The target, a phosphoesterase from a Deltaproteobacteria bacterium: MTSLRVGVLADTHGLLGDDTLAALAGSDAILHAGDIGDEALLDELRRIAPVVAVVGNGDPELTDRYPWEQRVELGGARILLCHWYDNFGKIHPSVARELADWQPHALVYGHTHEVVNERSEGCLRFNPGYAGPAAPGRRRSVGRLTVQGPAIEGEILWLDPEPASRPGGLNANGP

The starting binder, a nanobody (VHH) of 113 residues: QVQLQESGGGLVQPGGSLRLSCAASGTTSSIDVGGWYRQAPGKERELVASIFSDGRTNYAESVEGRFTISRDNVKNTLYLQMNSLKPEDTAMYYCRDLNSNSWGQGTQVTVSS

Backbone model:
């Protein structure tokens, strides 16, 4: 049985770089977890694969066309897609309710600009990190989910090299 | 288990039209997120068109304006209307249900004089 490869990104804030596109190449589907910035970048992503997107707090002009939360079924797995799950320690009540009611195999979110790839209470918690404009102190990333439902595994794909304290042995997710 | 069956392929002259169908059966699931893919000899399989649960569609640049993907939820069937066909459209065409990650067996489309 062939696994489904799902590209994941968030917090693009209007920028979609060639390195981001290259990292997402070969995806069977793409999930955008909000703060899109410029709807046109979704058209670029759609050239790679089918795209499911939600809005973030930075997307007020897109709320009539995209949802805040989306139940997604891919490769036999239930995936809850949202932007705002963890607002720096405060859990969004609507998302908490969906977790309880729908029991997804994975929760994919953004907002914090921090990567998360961990399992909690039988559900993969996955934040692909920040894929927006380069800035000092920000390391850009995207994600990949490998789905053989109900099994789902996450991987962080770094777009920027690790900071200089480790000149050899860069992380296993980078080229 | 979702089972997919393509039909509607065949031989057609350049400039002609074909309509591909992909009927889903097996489970109570419908095709909510699906697509058409093609593979020409010696090439990798490529996405041609996709349709989402909300009805949004997307197309490969090479077919935009000529092909139309659609869905009939009553018949649980995915369609690909192919107009203004060109020799470079010659390929085996496959439908895919991304919800179940199921593929059809394929239907051949051949565009030649």

Residues are numbered sequentially along each chain, not by an antibody scheme. All structures and binding effects were computed rather than measured, and may be mistaken.

The site spanned strands, loops and part of a helix. The binder's CDR2 loop and nearby framework lay against the target's nonpolar stretch from Ala49 to Val52, and also reached target Arg46, Arg65 and Tyr66. Its CDR3 loop met target Thr2, Leu4, Asp28 and Pro50, along with the backbone of Glu73, Gly75 and Gly76. Each trial edited the best design so far, the incumbent, and was compared with it.

The first trial made Asn99→Lys in CDR3. With this edit, the target was predicted to be held about as tightly as before. Asparagine had hydrogen-bonded to the backbone of target Glu73, whereas lysine lay against that glutamate and formed a salt bridge. Both made backbone-to-backbone hydrogen bonds with target Gly75 and Gly76. The new charge pair may only have repaid the lost bond and the cost of shedding water. The starting design remained the incumbent.

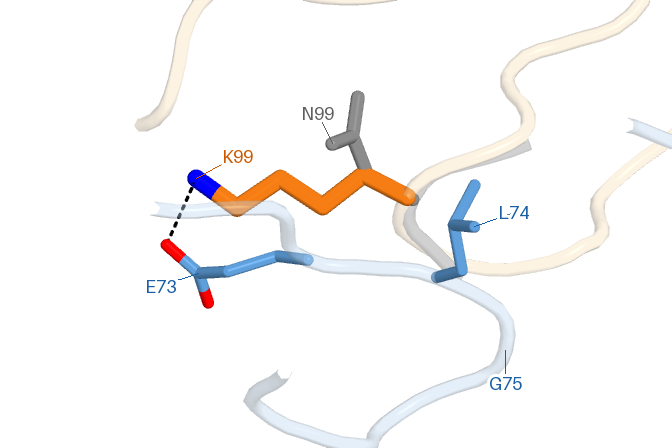
Asn99→Lys beside target Glu73, Leu74 and Gly75, with the old side chain gray, the new one orange and target residues blue. Dashes in these pictures mark polar contacts in a single prediction; the description keeps to bonds found in a majority of the models.

Next came Leu98→Met in CDR3, and predicted affinity stood below the incumbent's. Leucine had rested on target Pro50 while its backbone bonded to that of target Gly75. The methionine variant could not be placed reliably, so its contacts were unknown. Perhaps a flexible, unbranched chain filled the space less well. Leucine stayed.

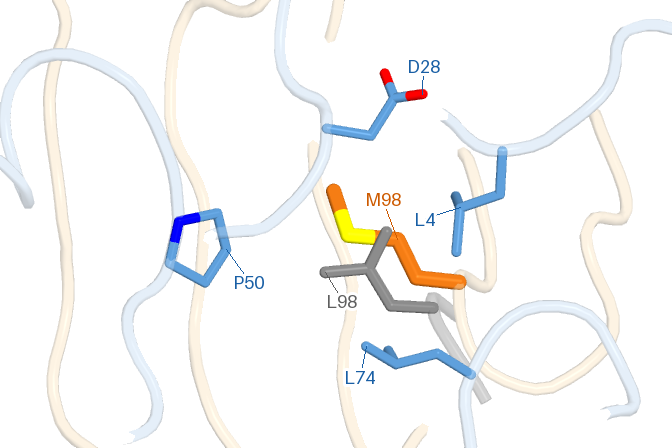
Leu98→Met among target Leu4, Asp28, Pro50 and Leu74.

After Leu98→Phe, modelled binding was far worse than the incumbent's. Again no trustworthy arrangement replaced leucine's contacts with target Pro50 and Gly75, and the edit was dropped. Since both substitutes were nonpolar, the position probably depended on leucine's size and shape as well as its hydrophobicity.

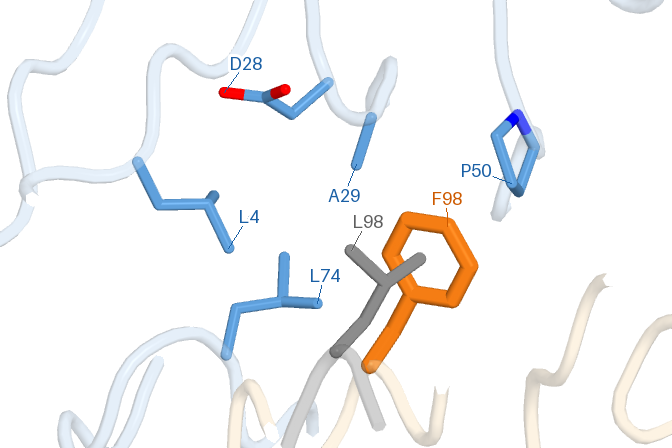
Leu98→Phe among target Leu4, Asp28, Ala29, Pro50 and Leu74.

Following Phe52→Tyr and Arg56→Met, made together in CDR2, the target was expected to be bound about as well as by the incumbent. Phenylalanine had touched target Val51 and Val52; tyrosine lay against Pro50 and Val51 and hydrogen-bonded to the latter's backbone. Methionine leaned on target Arg46, removing a close pairing of positive charges, but gave up arginine's hydrogen bond to the backbone of target Arg65 and its contact with Tyr66. Binder Ser50 also lost touch with target Pro50. Gains and losses may have cancelled, though the edits could not be judged separately. Neither was kept.

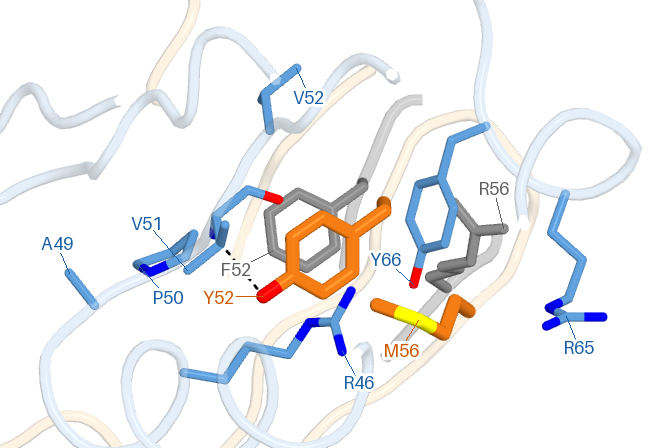
Phe52→Tyr and Arg56→Met with target Arg46, Ala49 to Val52, Arg65 and Tyr66.

With Asn99→Gly in CDR3, the prediction was that the target would be held more tightly. Glycine lost the hydrogen bond to target Glu73 and kept the backbone bonds to target Gly75 and Gly76, so the contacts alone did not explain the gain. Glycine can adopt backbone angles that are less comfortable for asparagine or lysine, and it may have let the loop settle with less strain. This design became the incumbent.

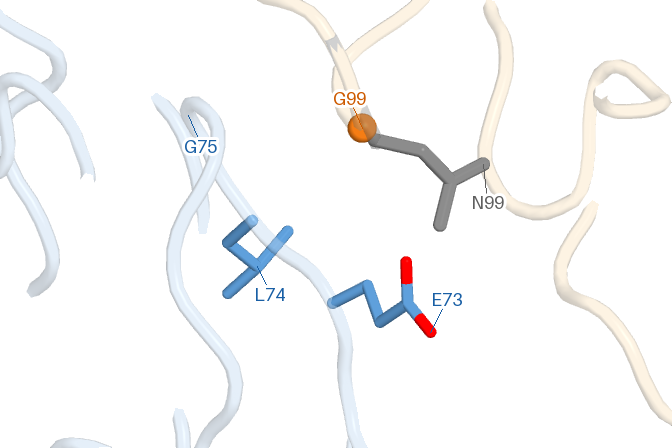
Asn99→Gly beside target Glu73, Leu74 and Gly75.

Computed affinity after Phe52→Lys in CDR2 fell far below that of the new incumbent. There, the binder's ring had lain against target Val52 and Gln70, while the lysine variant had no dependable placement. Burying a charge against a valine is costly, which plausibly accounted for the loss. The edit was discarded.

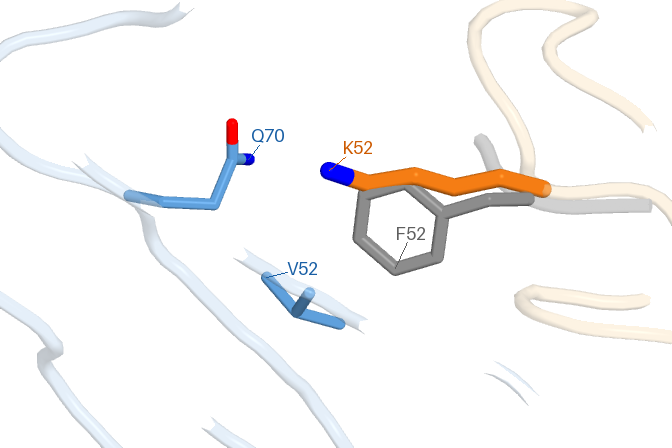
Phe52→Lys, laid onto the earlier design's pose, near target Val52 and Gln70.

Predicted binding after Arg96→Asn in CDR3 was far worse than the incumbent's. Arginine had pressed against target Asp28 and formed a salt bridge with it. The variant's position on the target was uncertain, but a short, neutral asparagine could supply neither the reach nor the charge, which suggested that this pairing anchored the loop. Arginine was retained.

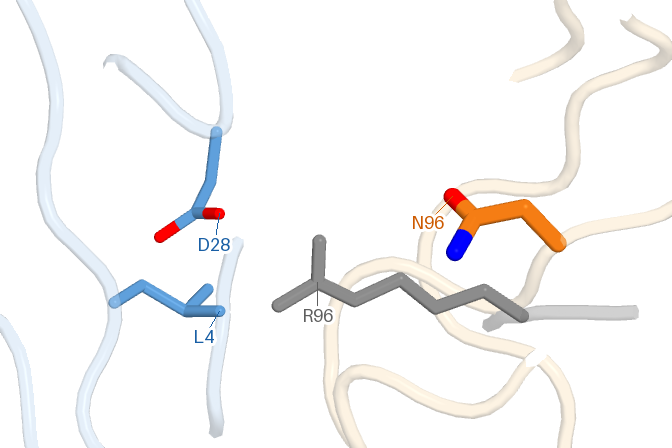
Arg96→Asn near target Leu4 and Asp28.

Following Asn58→Phe in CDR2, the target was predicted to be bound about as well as by the incumbent. Asparagine had touched target Arg46 and hydrogen-bonded to its backbone. The ring gave up that bond and spread across target Arg46 and Arg47, while binder Leu47, in the framework, lost contact with target Ala49. It looked like an even trade, and the incumbent stood.

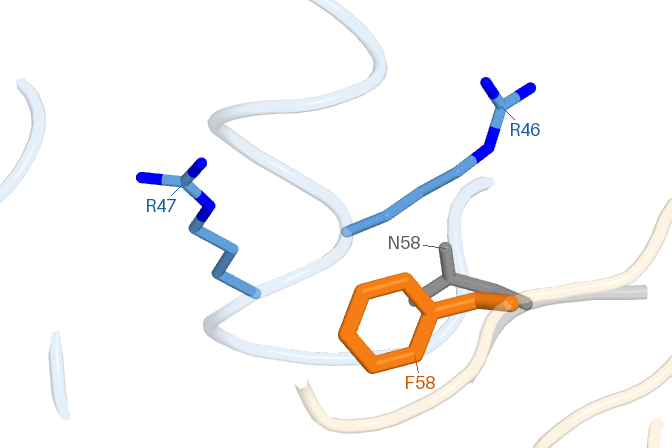
Asn58→Phe beside target Arg46 and Arg47.

With Arg56→Thr in CDR2, the target was expected to be held more weakly. Threonine only grazed target Arg46, and both the hydrogen bond to the backbone of target Arg65 and the contact with Tyr66 disappeared. Those interactions apparently outweighed any repulsion between binder Arg56 and target Arg46. The edit was not kept.

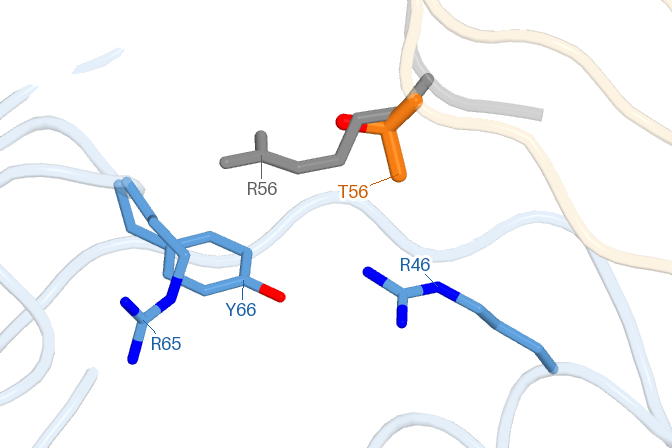
Arg56→Thr with target Arg46, Arg65 and Tyr66.

Modelled affinity after Asn58→Tyr stood roughly level with the incumbent's. Tyrosine rested on target Arg46 without asparagine's hydrogen bond, and binder Leu47 gained contact with target Pro50. As with phenylalanine, an aromatic ring seemed acceptable beside this helix but offered no clear advantage, so asparagine stayed.

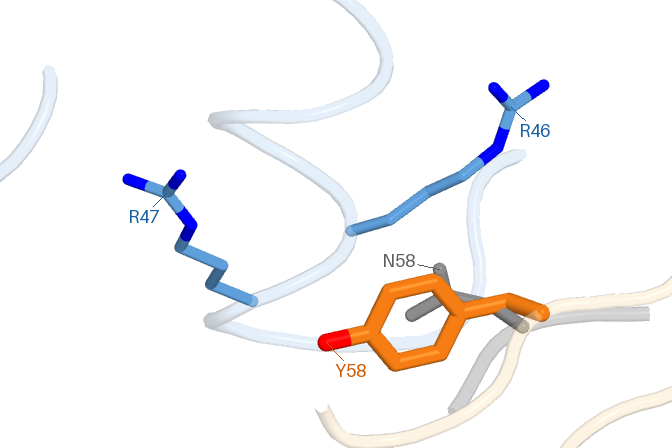
Asn58→Tyr beside target Arg46 and Arg47.

After Asn101→Thr in CDR3, computed binding was far worse than the incumbent's. Asparagine had hydrogen-bonded to the backbone of target Thr2 and nestled against target Leu4; the variant gave no reliable complex. Threonine is also polar, but it branches close to the backbone, and its hydroxyl may have fallen short of where the amide had reached. The edit was set aside.

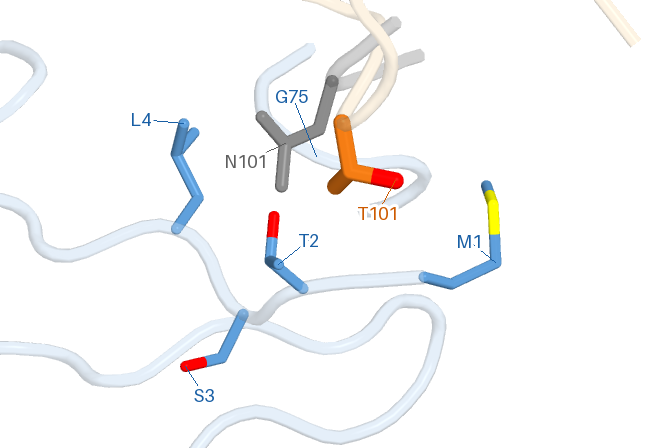
Asn101→Thr near target Met1 to Leu4 and Gly75.

Following Ser50→Thr in CDR2 and Asn101→Gln in CDR3, the target was predicted to be bound far less well than by the incumbent. Serine had sat against target Pro50, and asparagine against target Thr2 and Leu4. Neither replacement could be located with confidence. Each edit kept its functional group and added a carbon, so crowding was a possible cause, but the loss could not be assigned to either one. Both were dropped.

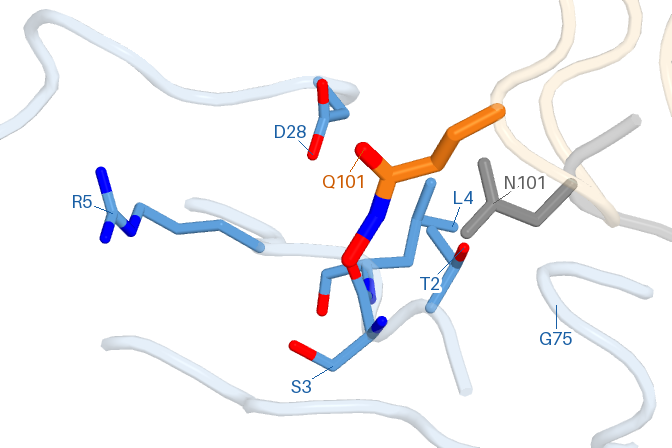
Asn101→Gln near target Thr2 to Arg5, Asp28 and Gly75.

With Asp32→Asn in CDR1 and Ser53→Pro in CDR2, the modelled hold on the target was tighter than the incumbent's. Aspartate had made no lasting contact, whereas asparagine hydrogen-bonded to the backbone of target Glu73. Proline settled against target Gln70, which serine had only brushed. Binder Val33 gained contact with target Leu74, and binder Leu47 with target Pro50, although binder Asn58 lost its hydrogen bond to target Arg46. Removing a negative charge near a glutamate may have helped, as may stiffening CDR2, but neither edit was tried alone. Both passed into the new incumbent.

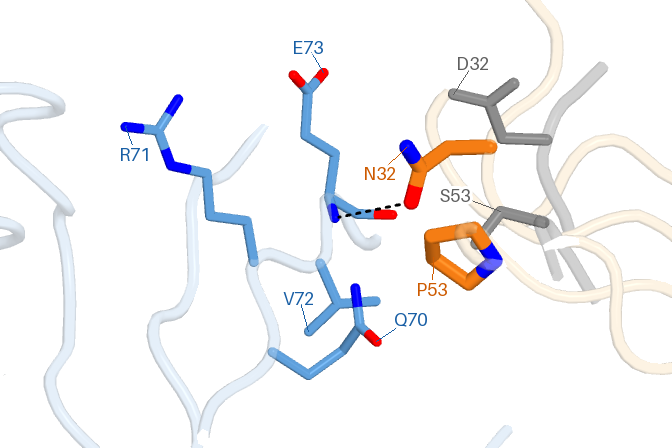
Asp32→Asn and Ser53→Pro along target Gln70 to Glu73.

Predicted affinity after Phe52→Val in CDR2 stood far above the incumbent's. The ring had by then stretched across target Pro50, Val51 and Val52, while the binder's new valine touched only target Val52. Binder Pro53 now reached that same target residue, and binder Arg56 came close to the like charge of target Arg65. The smaller side chain may have let the loop seat more snugly while, unlike lysine, keeping the patch nonpolar. Whether this depended on the neighbouring proline was not tested. The edit was carried forward.

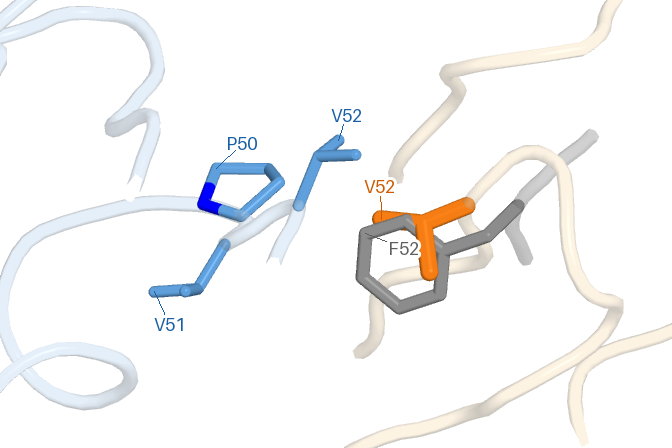
Binder Phe52→Val against target Pro50, Val51 and Val52.

Modelled binding after Arg56→Phe in CDR2 was far worse than the incumbent's. Phenylalanine lay against target Arg65 and Tyr66 and removed the positive charge near target Arg46 and Arg65, while binder Glu61 gained a salt bridge with target Arg47. However, the hydrogen bond to the backbone of target Arg65 vanished. That loss may have mattered, as with threonine, but it did not fully explain the result: the methionine variant had also lacked the bond and had come out level, albeit alongside Phe52→Tyr. Arginine stayed.

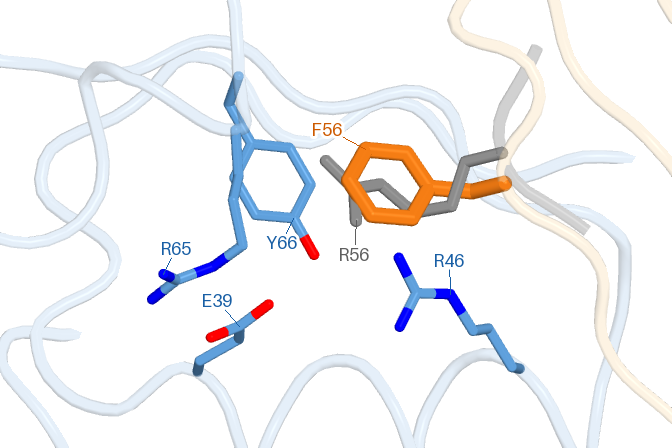
Arg56→Phe with target Glu39, Arg46, Arg65 and Tyr66.

The best design overall carried Asp32→Asn, Phe52→Val, Ser53→Pro and Asn99→Gly. It was predicted to bind far better than the starting nanobody, and its interface was modelled with confidence, although the hydrogen bond from binder Asn32 was no longer among its contacts.

Its sequence: QVQLQESGGGLVQPGGSLRLSCAASGTTSSINVGGWYRQAPGKERELVASIVPDGRTNYAESVEGRFTISRDNVKNTLYLQMNSLKPEDTAMYYCRDLGSNSWGQGTQVTVSS

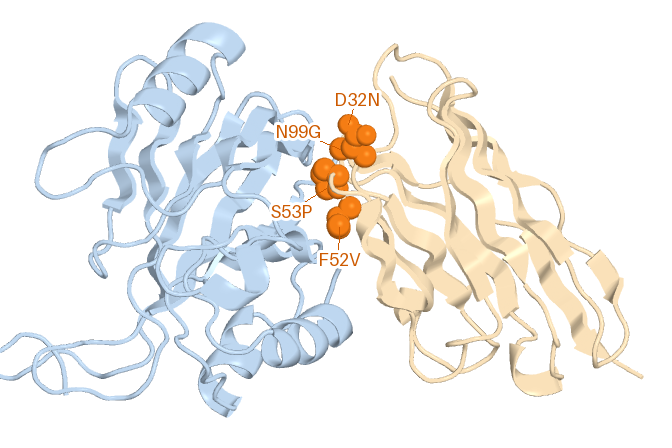
The whole final complex, with the target pale blue, the binder pale orange and the side chains that differ from the start as orange spheres.

Against this target, the predictions favored a closely fitted CDR3: a long, positive Arg96 for target Asp28, a branched, nonpolar Leu98 on target Pro50, a flexible Gly99 bonding to the backbone of target Gly75 and Gly76, and the short amide of Asn101 by target Thr2 and Leu4. In CDR2 they favored a compact, nonpolar valine at position 52 against target Val52, and Arg56 reaching target Arg65 and Tyr66 despite the nearby positive charges. Binder Pro53 and a neutral Asn32 were favored as a pair, while position 58 accepted an amide or an aromatic ring. On the binder, the predictions argued against lysine at 52, threonine or phenylalanine at 56, a short neutral residue at 96, methionine or phenylalanine at 98, threonine at 101, and enlarging 50 and 101 together.